The binder covers a patch of HypA, a hydrogenase maturation factor from an unclassified member of Candidatus Micrarchaeota, where the N-terminal helix lies beside a pair of strands and their neighbouring loops. The surface mixes exposed hydrophobic side chains with histidines and charged groups. All the structures and binding effects described here are computed, and none has been measured.

The target sequence: MILLHEMHLASELIEEARREGDDICEIEAEVGELAPITCEELLEALGKLVDWQVRLSEKQACVKCGCGFAGRPSIVAREHDLVLFKCPKCGRVPKVLEGDAIILKAVLKGGK

The starting design, a helical minibinder of 85 residues: NKLKNDSDLTFEQFFKIIRQLLSALREAANRKNREAVEETFQEIQEIISEMQKKFPDDELPQQLESKVTPFFEDIIKALREREQN

In silico complex, binder last:
């Protein structure tokens, strides 16, 4: 079952794609591993709203911590709609450099 | 009733309570029960406040609040939009 949250995120992505142009047949997007939605959930929600081809890929997160660590965070918990993470070296909450968002990568129109 | 004056609660036990409350929040949202959503969010905030008091050097409770608050706001916005229709 797709919840209100997932439908909202899918709708925002669709609106972003439509600002790129009309007559859309396909989109490509990146879903960060720290984003509040999974590729599977987003794909299902998009399928209920549009008839486009949808290509989703997961983006690994990268963080930078004040302790000097740079790399992939330690994921402490993943619930349906949130992800908790920490620095694997010191345990504090690091700054996210990438991997926490849904990013529209491409919009293809007509028979493209 | 859900918050206790139990000095033995661990971080894991607090997080278990948070998980149960998040599940209840999602269920209330699916039933479109705005009062229950608001009430459950208040309970989550109370638990997070207790976690911050008991674990003042741990940044995870603040991160949890920063992620739950926008989730709650999105739900409330969606419910208000449905009430207008």
């Amino acid at each position: 079952m797709i919840l209100l949250h997932e439908m909202h995120l899918a709708s925002e992505l669709i609106e972003e794609a439509r600002r790129e142009g009309d007559d859309i047949c396909e989109i490509e997007a990146e879903v960060g591993e720290l984003a509040p939605i999974t590729c599977e959930e987003l794909l299902e929600a998009l399928g209920k709203l549009v008839d486009w081809q949808v290509r989703l890929s997961e983006k690994q997160a990268c963080v930078k911590c004040g302790c000097g660590f740079a790399g992939r965070p330690s994921i402490v918990a993943r619930e349906h709609d949130l992800v908790l993470f920490k620095c694997p070296k010191c345990g504090r909450v690091p700054k996210v450099l990438e991997g926490d968002a849904i990013i529209l990568k491409a919009v293809l129109k007509g028979g493209k | 009733n859900k918050l206790k004056n139990d000095s033995d609660l661990t971080f894991e036990q607090f997080f278990k309570i948070i998980r149960q409350l998040l599940s209840a929040l999602r269920e209330a949202a699916n039933r479109k029960n705005r009062e229950a959503v608001e009430e459950t969010f208040q309970e989550i905030q109370e638990i997070i406040s207790e976690m911050q008091k008991k674990f003042p050097d741990d940044e995870l409770p603040q991160q949890l609040e920063s992620k739950v608050t926008p989730f709650f706001e999105d739900i409330i916005k969606a419910l208000r939009e449905r009430e207008q229709n």

Two binder helices face this patch. Helix 2 runs along the target's Ala77 to Leu84 and reaches Leu3, while helix 4 stretches from the target's Arg92 and Val93, across the strands, to Leu4 and His5. Every mutation is in the binder, and each mutant is made from the best design so far and compared with it.

## Mutant 1: Ala29Ile+Asp74Asn+Arg82Asn

Ala29, in helix 2, grazes target Leu4. In helix 4, Asp74 brushes target His5 and His8, and Arg82 has no lasting contact. The calculations indicate that these mutations strongly disfavor complex formation. Ile29 rests on target Leu3 and Asn82 just reaches Leu4, while Asn74 lets go of the histidines. Losing the acid beside them may matter, but the three effects cannot be separated.

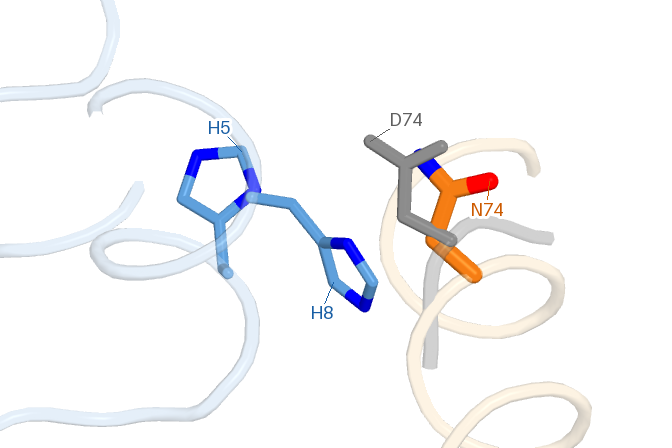
Asp74Asn beside target His5 and His8, with the old side chain gray, the new one orange and target residues blue. Dashes in these pictures mark polar contacts in a single prediction; the text follows the consensus of the predictions, so the two can differ.

## Mutant 2: Phe15Tyr+Lys67His+Arg82Glu

Phe15, in helix 2, lies on target Ala77 and Leu84, and Lys67, in helix 4, spans target Leu82, Val83 and Phe85. Arg82 is free. In this mutant, predicted recognition of the target is poorer. Tyr15 adds a hydrogen bond to target Glu79 and Glu82 skims Leu4, but His67 keeps only Leu82. Histidine may lack the reach or charge that suits this site.

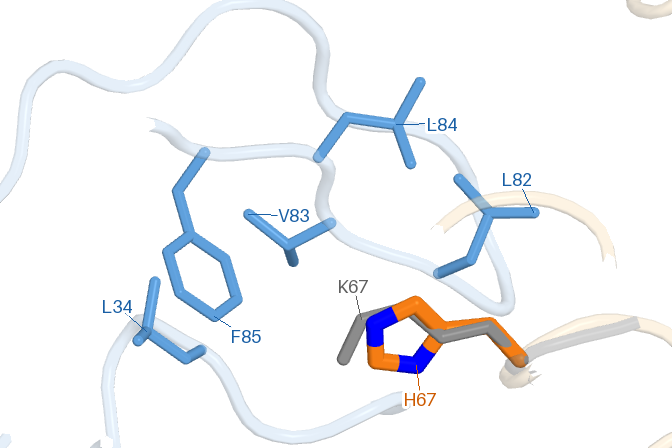
Lys67His near target Leu82, Val83 and Phe85.

## Mutant 3: Arg26Tyr

Arg26, in helix 2, leans on target Leu3 and His80 and forms a salt bridge with Asp81. If I had to sum up the prediction in a word, it would be worse. Tyr26 touches only target His80, and binder Phe71 also loses Asp81. A neutral ring presumably cannot replace a flexible cation beside that carboxylate.

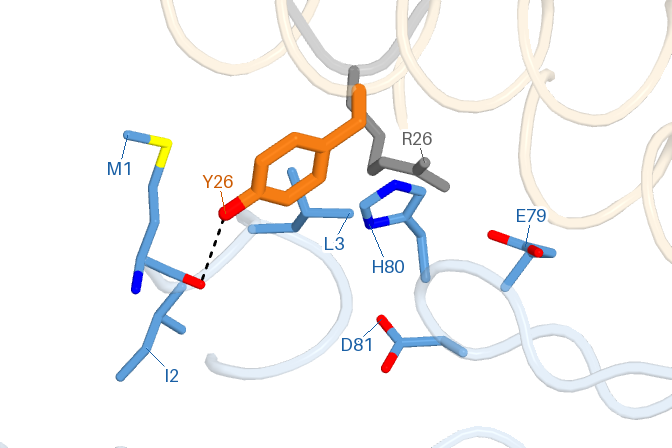
Arg26Tyr with target Leu3, His80 and Asp81.

## Mutant 4: Glu59Lys

Glu59, early in helix 4, sits against target Arg92 and Val93, making a salt bridge with the first and a hydrogen bond to the backbone of the second. Computationally, the Glu59Lys binder binds far less favorably than the best design so far. Lys59 merely grazes target Val93. Both polar links are gone, and the reversed charge probably repels Arg92.

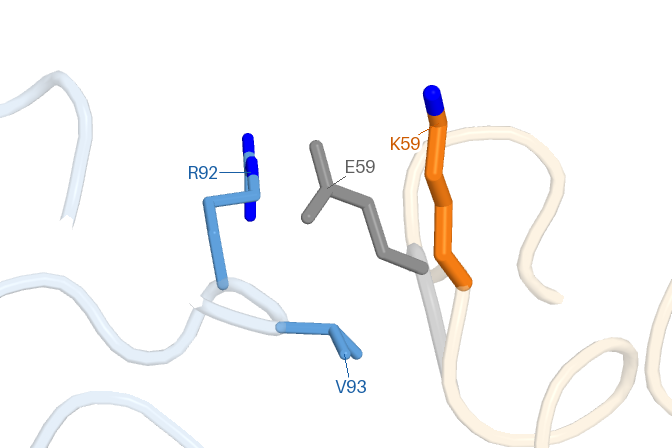
Glu59Lys beside target Arg92 and Val93.

## Mutant 5: Arg19Tyr+Asp57Glu+Glu59Leu

Arg19, in helix 2, pairs with target Glu79, and Glu59 with target Arg92, while the loop residue Asp57 has no stable partner. With these mutations in place, predicted binding falls sharply. The complex cannot be modelled reliably, so there are no new contacts to read. Removing two salt bridges at once is a plausible cause.

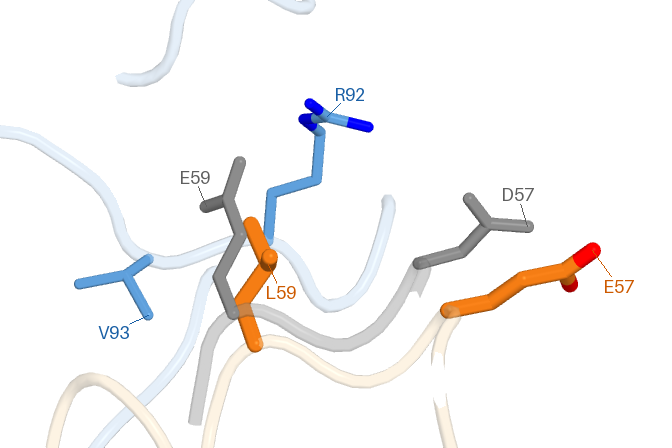
Glu59Leu and Asp57Glu, shown with target Arg92 and Val93.

## Mutant 6: Phe15Lys+Lys67Glu+Phe71Met

Phe15 and Lys67 cover the target's strands, and Phe71, in helix 4, meets target His5 and Asp81. This mutant's predicted engagement with the target fades badly, and its placement is uncertain. I suspect that a charge on the apolar Ala77 and Leu84 patch of the target is costly, though either of the other mutations could contribute.

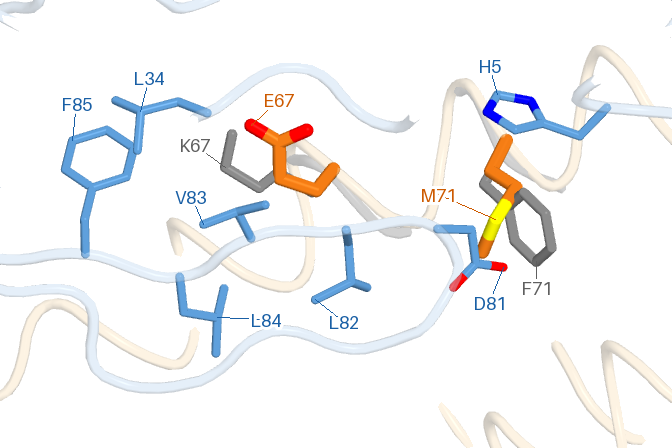
Lys67Glu and Phe71Met laid onto the earlier design's pose, near target His5, Asp81, Leu82 and Phe85.

## Mutant 7: Leu22Arg+Glu59Trp+Gln63Thr

Leu22, in helix 2, contacts target Leu82, and Glu59 holds target Arg92. Gln63, in helix 4, nestles among target Leu84, Phe85 and Val93, hydrogen bonding to the Phe85 backbone. The calculations indicate that this set heavily disfavors the complex. No dependable arrangement emerges. Each change could hurt, by charging a hydrophobic contact, removing a salt bridge or shortening a hydrogen-bonding side chain.

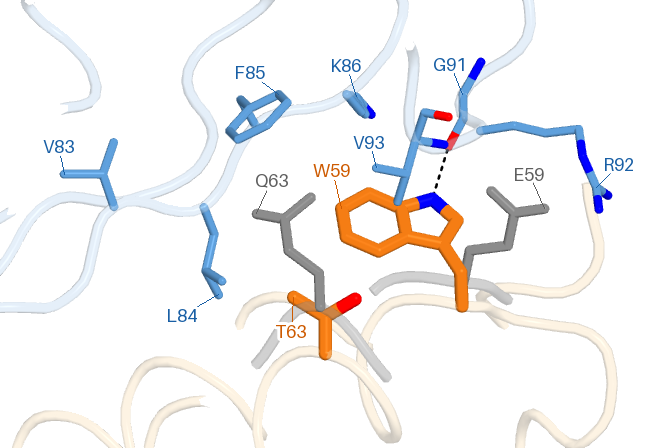
Glu59Trp and Gln63Thr with target Leu84, Phe85, Arg92 and Val93.

## Mutant 8: Lys67Arg

Lys67 lies across target Leu82, Val83 and Phe85. In the Lys67Arg mutant, predicted recognition is about equal to that of the best design so far, and the mutation is not kept. Arg67 retains target Phe85 and hydrogen bonds to the backbones of Leu34 and Val83. One long, positive side chain can apparently stand in for another.

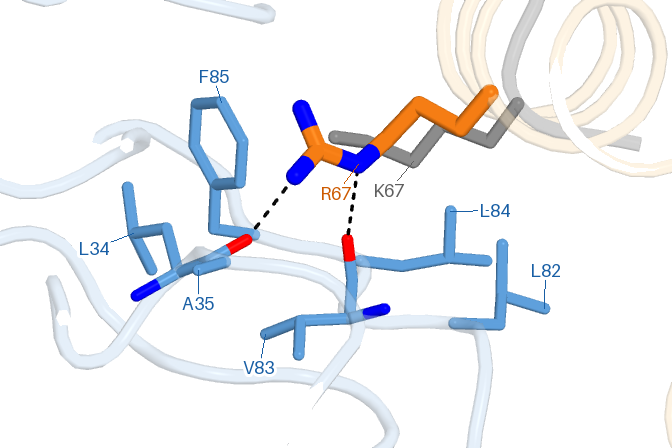
Lys67Arg among target Leu34, Val83 and Phe85.

## Mutant 9: Phe15Tyr+Glu59Pro+Leu60Phe

Phe15 covers target Ala77 and Leu84, Glu59 grips target Arg92 and Val93, and its neighbour Leu60 touches target Val76. In a word, the prediction is worse, and by a wide margin. The binder finds no convincing position. Proline cannot make the glutamate's polar links and may disturb helix 4, although the aromatic substitutions could share the blame.

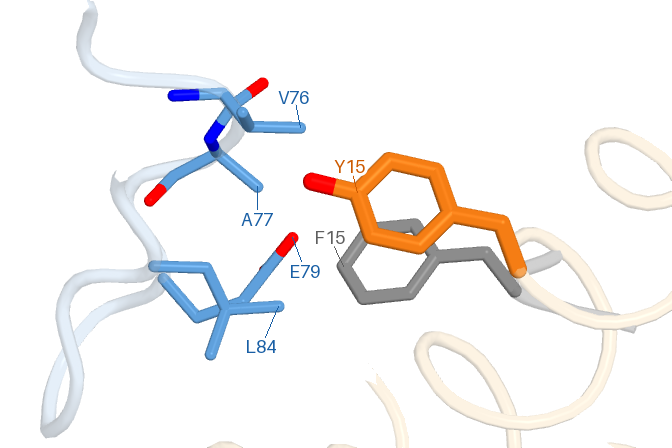
Phe15Tyr laid onto the earlier design's pose, with target Val76, Ala77, Glu79 and Leu84.

## Mutant 10: Ala29Leu+Glu59Met+Arg82Lys

Ala29 only brushes target Leu4 and Arg82 has no regular contact, whereas Glu59 bridges to target Arg92. Computationally, this binder binds much less favorably. Its geometry is too uncertain to interpret, but methionine offers length without charge, so the lost salt bridge is my first suspect.

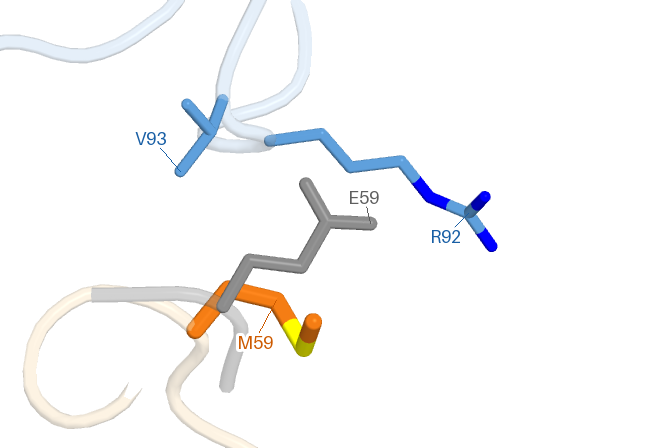
Glu59Met next to target Arg92 and Val93.

## Mutant 11: Glu59Tyr

Here Glu59, the partner of target Arg92 and Val93, changes alone. With Glu59Tyr in place, predicted binding falls. Tyr59 still lies against target Arg92, but without the salt bridge or the bond to Val93. Elsewhere, binder Asp74 gains a hydrogen bond to target His5, and binder Lys67 loses target Val83. A ring against arginine may offer some compensation, which would explain a milder loss than with lysine.

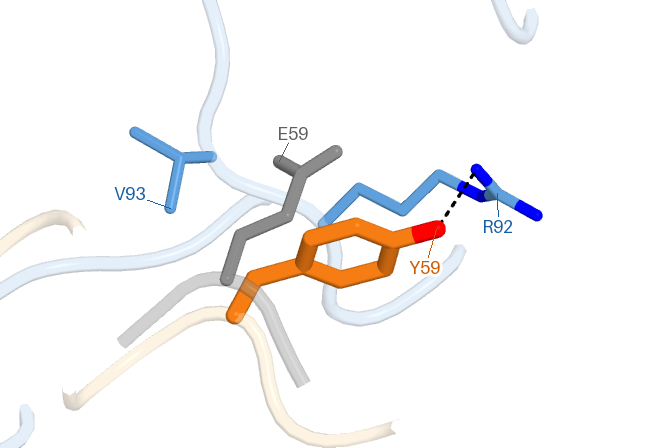
Glu59Tyr with target Arg92 and Val93.

## Mutant 12: Thr40Ala

Thr40 sits in helix 3 and makes no sustained contact with the target. The Thr40Ala mutant's engagement is predicted to intensify, and it becomes the best design so far. Ala40 is also off the interface, yet binder Asn30 now meets target Leu3, and binder Asp74 and Ile75 engage target His5. Binder Leu60 and Lys67 release target Val76 and Val83, respectively. Alanine favors helices and may adjust how the bundle settles, but no direct contact explains the gain.

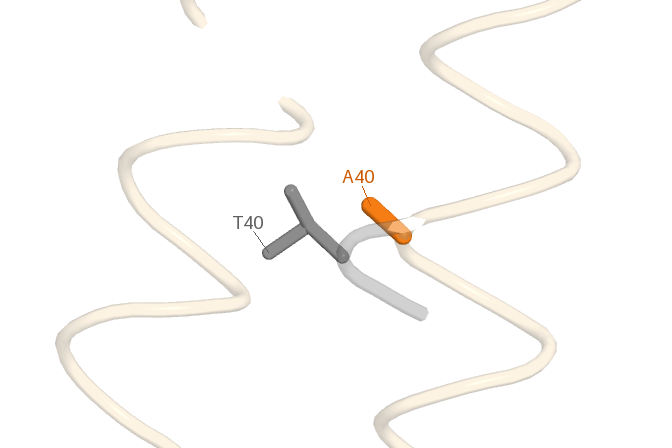
Thr40Ala, with no target residue close enough to draw.

## Mutant 13: Phe55His+Lys67Gln+Ala78Ile

With Thr40Ala carried forward, Lys67 rests on target Leu82, and Ala78, in helix 4, on target Leu4 and His8. Phe55 is in a loop off the interface. The calculations indicate that the combination disfavors complex formation. His55 stays clear, Ile78 keeps the same partners, and Gln67 adds a hydrogen bond to the target's Val83 backbone. Binder Phe15, Asn30 and Lys77 each lose a contact, perhaps because the binder shifts, although Arg19 gains a salt bridge with target Glu79.

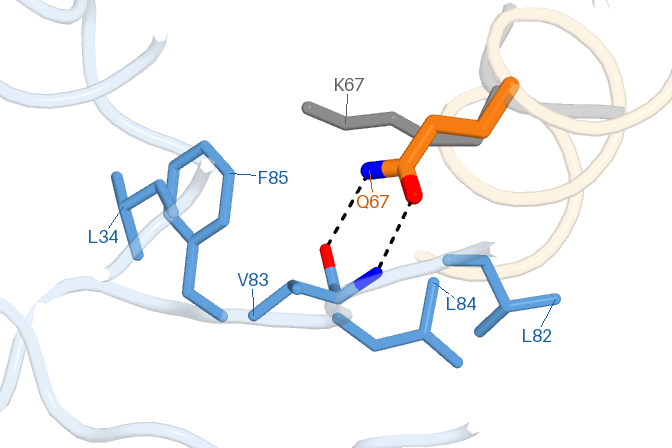
Lys67Gln near target Leu82, Val83 and Phe85.

## Mutant 14: Lys67Gln

Lys67, on target Leu82, is now replaced by itself. In this mutant, predicted recognition is poorer than in the best design so far. Gln67 trades that packing for a hydrogen bond to the target's Val83 backbone. Binder Arg19, Leu60 and Leu64 gain contacts on the strands, while Asn30 and Asp74 lose target Leu3 and His5. The new bond seemingly does not make up for lysine's length or charge.

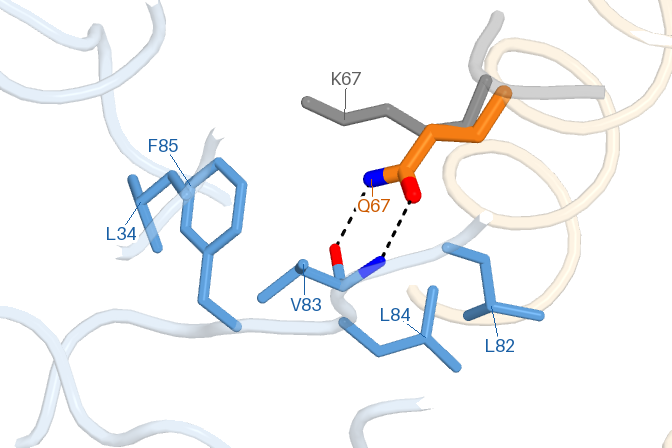
Lys67Gln with target Leu34 and Leu82 through Phe85.

## Mutant 15: Glu27Met+Asn33Asp+Glu83Leu

Glu27 in helix 2, Asn33 in the following loop and Glu83 in helix 4 all lack persistent target contacts. My one word for this prediction is better, and all three mutations join Thr40Ala in the best design so far. Met27 grazes target Leu3, while Asp33 and Leu83 remain unengaged. Binder Leu64 gains target Leu82, and binder Asp74 loses its packing against target His5 but keeps the hydrogen bond. These small shifts do not explain the result or single out any one mutation.

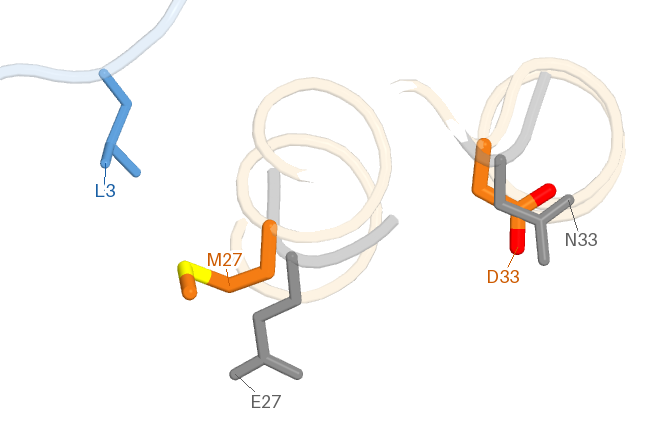
Glu27Met and Asn33Asp, shown with target Leu3.

## Mutant 16: Arg26Gln+Asp74Glu+Ile75Val

Arg26 now forms salt bridges with target Glu6 and Asp81, bonds to the Met1 backbone and lies against Leu3 and His80. Asp74 engages target His5 and His8, and Ile75 covers target Leu4 and His5. Computationally, this mutant binds far less favorably. Gln26 keeps only target Leu3, Val75 loses steady contact, and binder Lys77 gives up target His8 and its salt bridge with Glu12. Glu74 hydrogen bonds to both histidines, but the losses at positions 26 and 75 probably outweigh that.

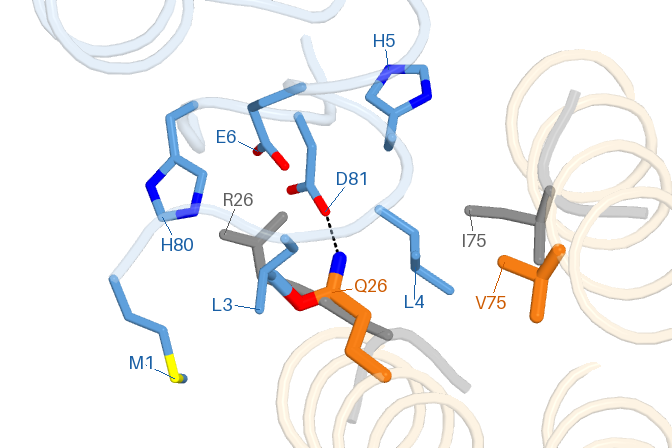
Arg26Gln and Ile75Val with target Met1, Leu3, Leu4, His5, Glu6 and Asp81.

## Mutant 17: Lys67Gln

In the current background, Lys67 still leans on target Leu82. With Lys67Gln in place, predicted binding falls. Gln67 preserves that contact and bonds to the target's Val83 backbone, so lost contacts are not the explanation. Since arginine was tolerated earlier, the missing positive charge is a reasonable guess.

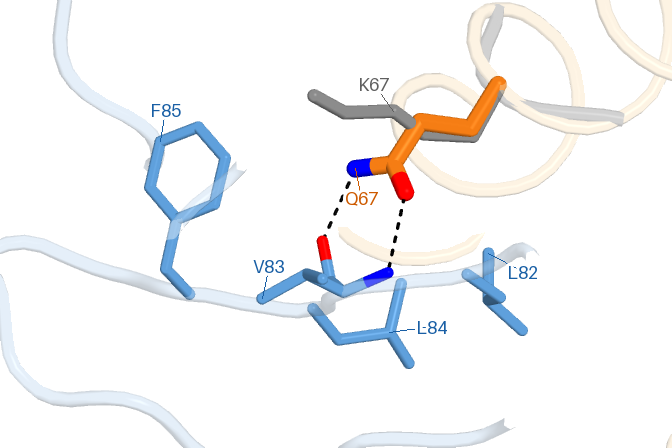
Lys67Gln alongside target Leu82, Val83, Leu84 and Phe85.

## Mutant 18: Arg19Lys+Leu64Ser+Phe71Asp

Arg19 touches target Glu79. In helix 4, Leu64 sits on target Leu82 and Leu84, and Phe71 on target His5 and Asp81. This mutant's engagement is expected to fade greatly, and no trustworthy bound structure results. Serine probably leaves the leucines poorly covered, and aspartate would put one acid beside another.

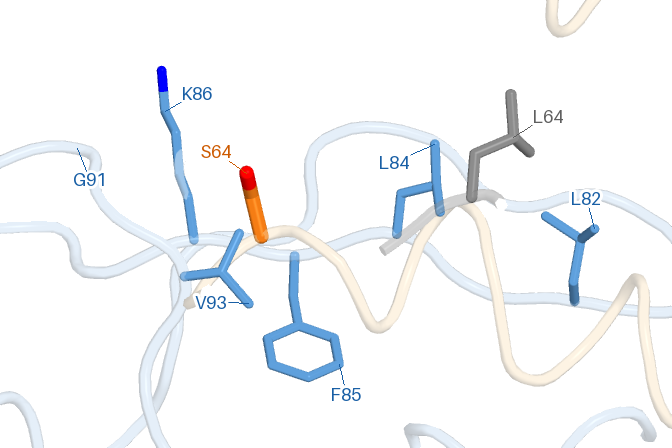
Leu64Ser laid onto the earlier design's pose, near target Leu82, Leu84 and Phe85.

## Mutant 19: Asn30Val

Asn30, late in helix 2, lies against target Leu3. The calculations indicate that Asn30Val strongly disfavors complex formation. Val30 contacts target Met1 instead, and binder Arg26 swaps its salt bridge with target Glu6 for one with Glu79. Binder Leu22 loses target Leu82, and binder Asp74 its bond to target His5. The β-branched valine may sit badly in this helix and displace the target's N-terminus, with effects spreading across the interface.

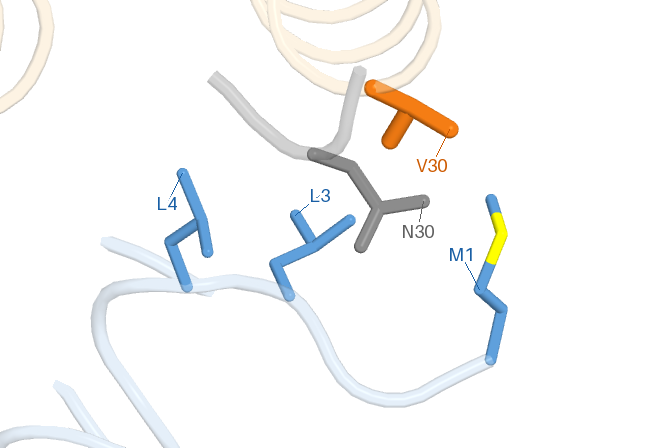
Asn30Val with target Met1, Leu3 and Leu4.

## The final design

The best design overall is mutant 15, which carries Glu27Met+Asn33Asp+Thr40Ala+Glu83Leu. It is predicted to bind far better than the starting design, and its interface is modelled with confidence.

Its sequence: NKLKNDSDLTFEQFFKIIRQLLSALRMAANRKDREAVEEAFQEIQEIISEMQKKFPDDELPQQLESKVTPFFEDIIKALRERLQN

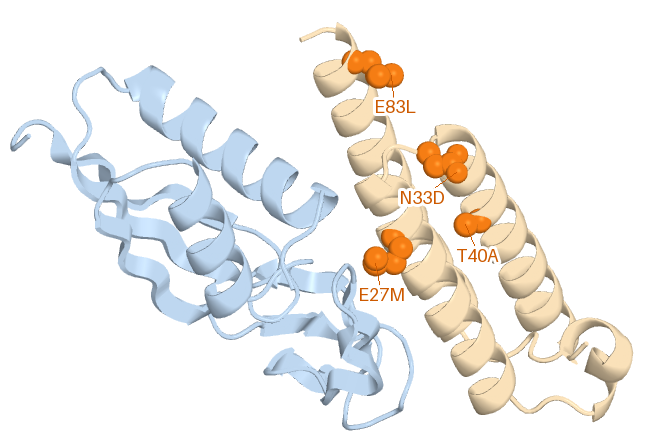
The whole final complex, with the target pale blue, the binder pale orange and the side chains that differ from the start as orange spheres.

## What this target wants from a binder

The predictions favor a hydrophobic centre flanked by complementary charges. Single mutations give the clearest evidence. They favor glutamate at binder position 59, facing target Arg92 and the Val93 backbone, and arginine at 26, facing target Asp81 and Glu6. They also favor a long cation, lysine or arginine, at 67, and asparagine over valine at 30, beside target Leu3.

In the centre, binder Phe15, Leu22 and Leu64 cover target Ala77, Leu82 and Leu84, while binder Gln63 bonds to the target's Phe85 backbone and binder Arg19 rests on target Glu79. Along the target's N-terminal helix, the binder supplies apolar Phe71, Ile75, Ala78 and Leu79, with Asp74 and Lys77 as polar partners for target His5 and Glu12. Support for these positions is less direct, resting on modelled contacts and, for some, on combined mutations.

The predictions argue against removing the charges at 26, 59 or 67, against putting charged or small polar residues into the hydrophobic centre, and against assuming that an extra hydrogen bond means a gain. They favor keeping the contact residues intact and adjusting positions outside the direct interface, such as alanine at 40, which may help the binder settle against the target's N-terminal helix.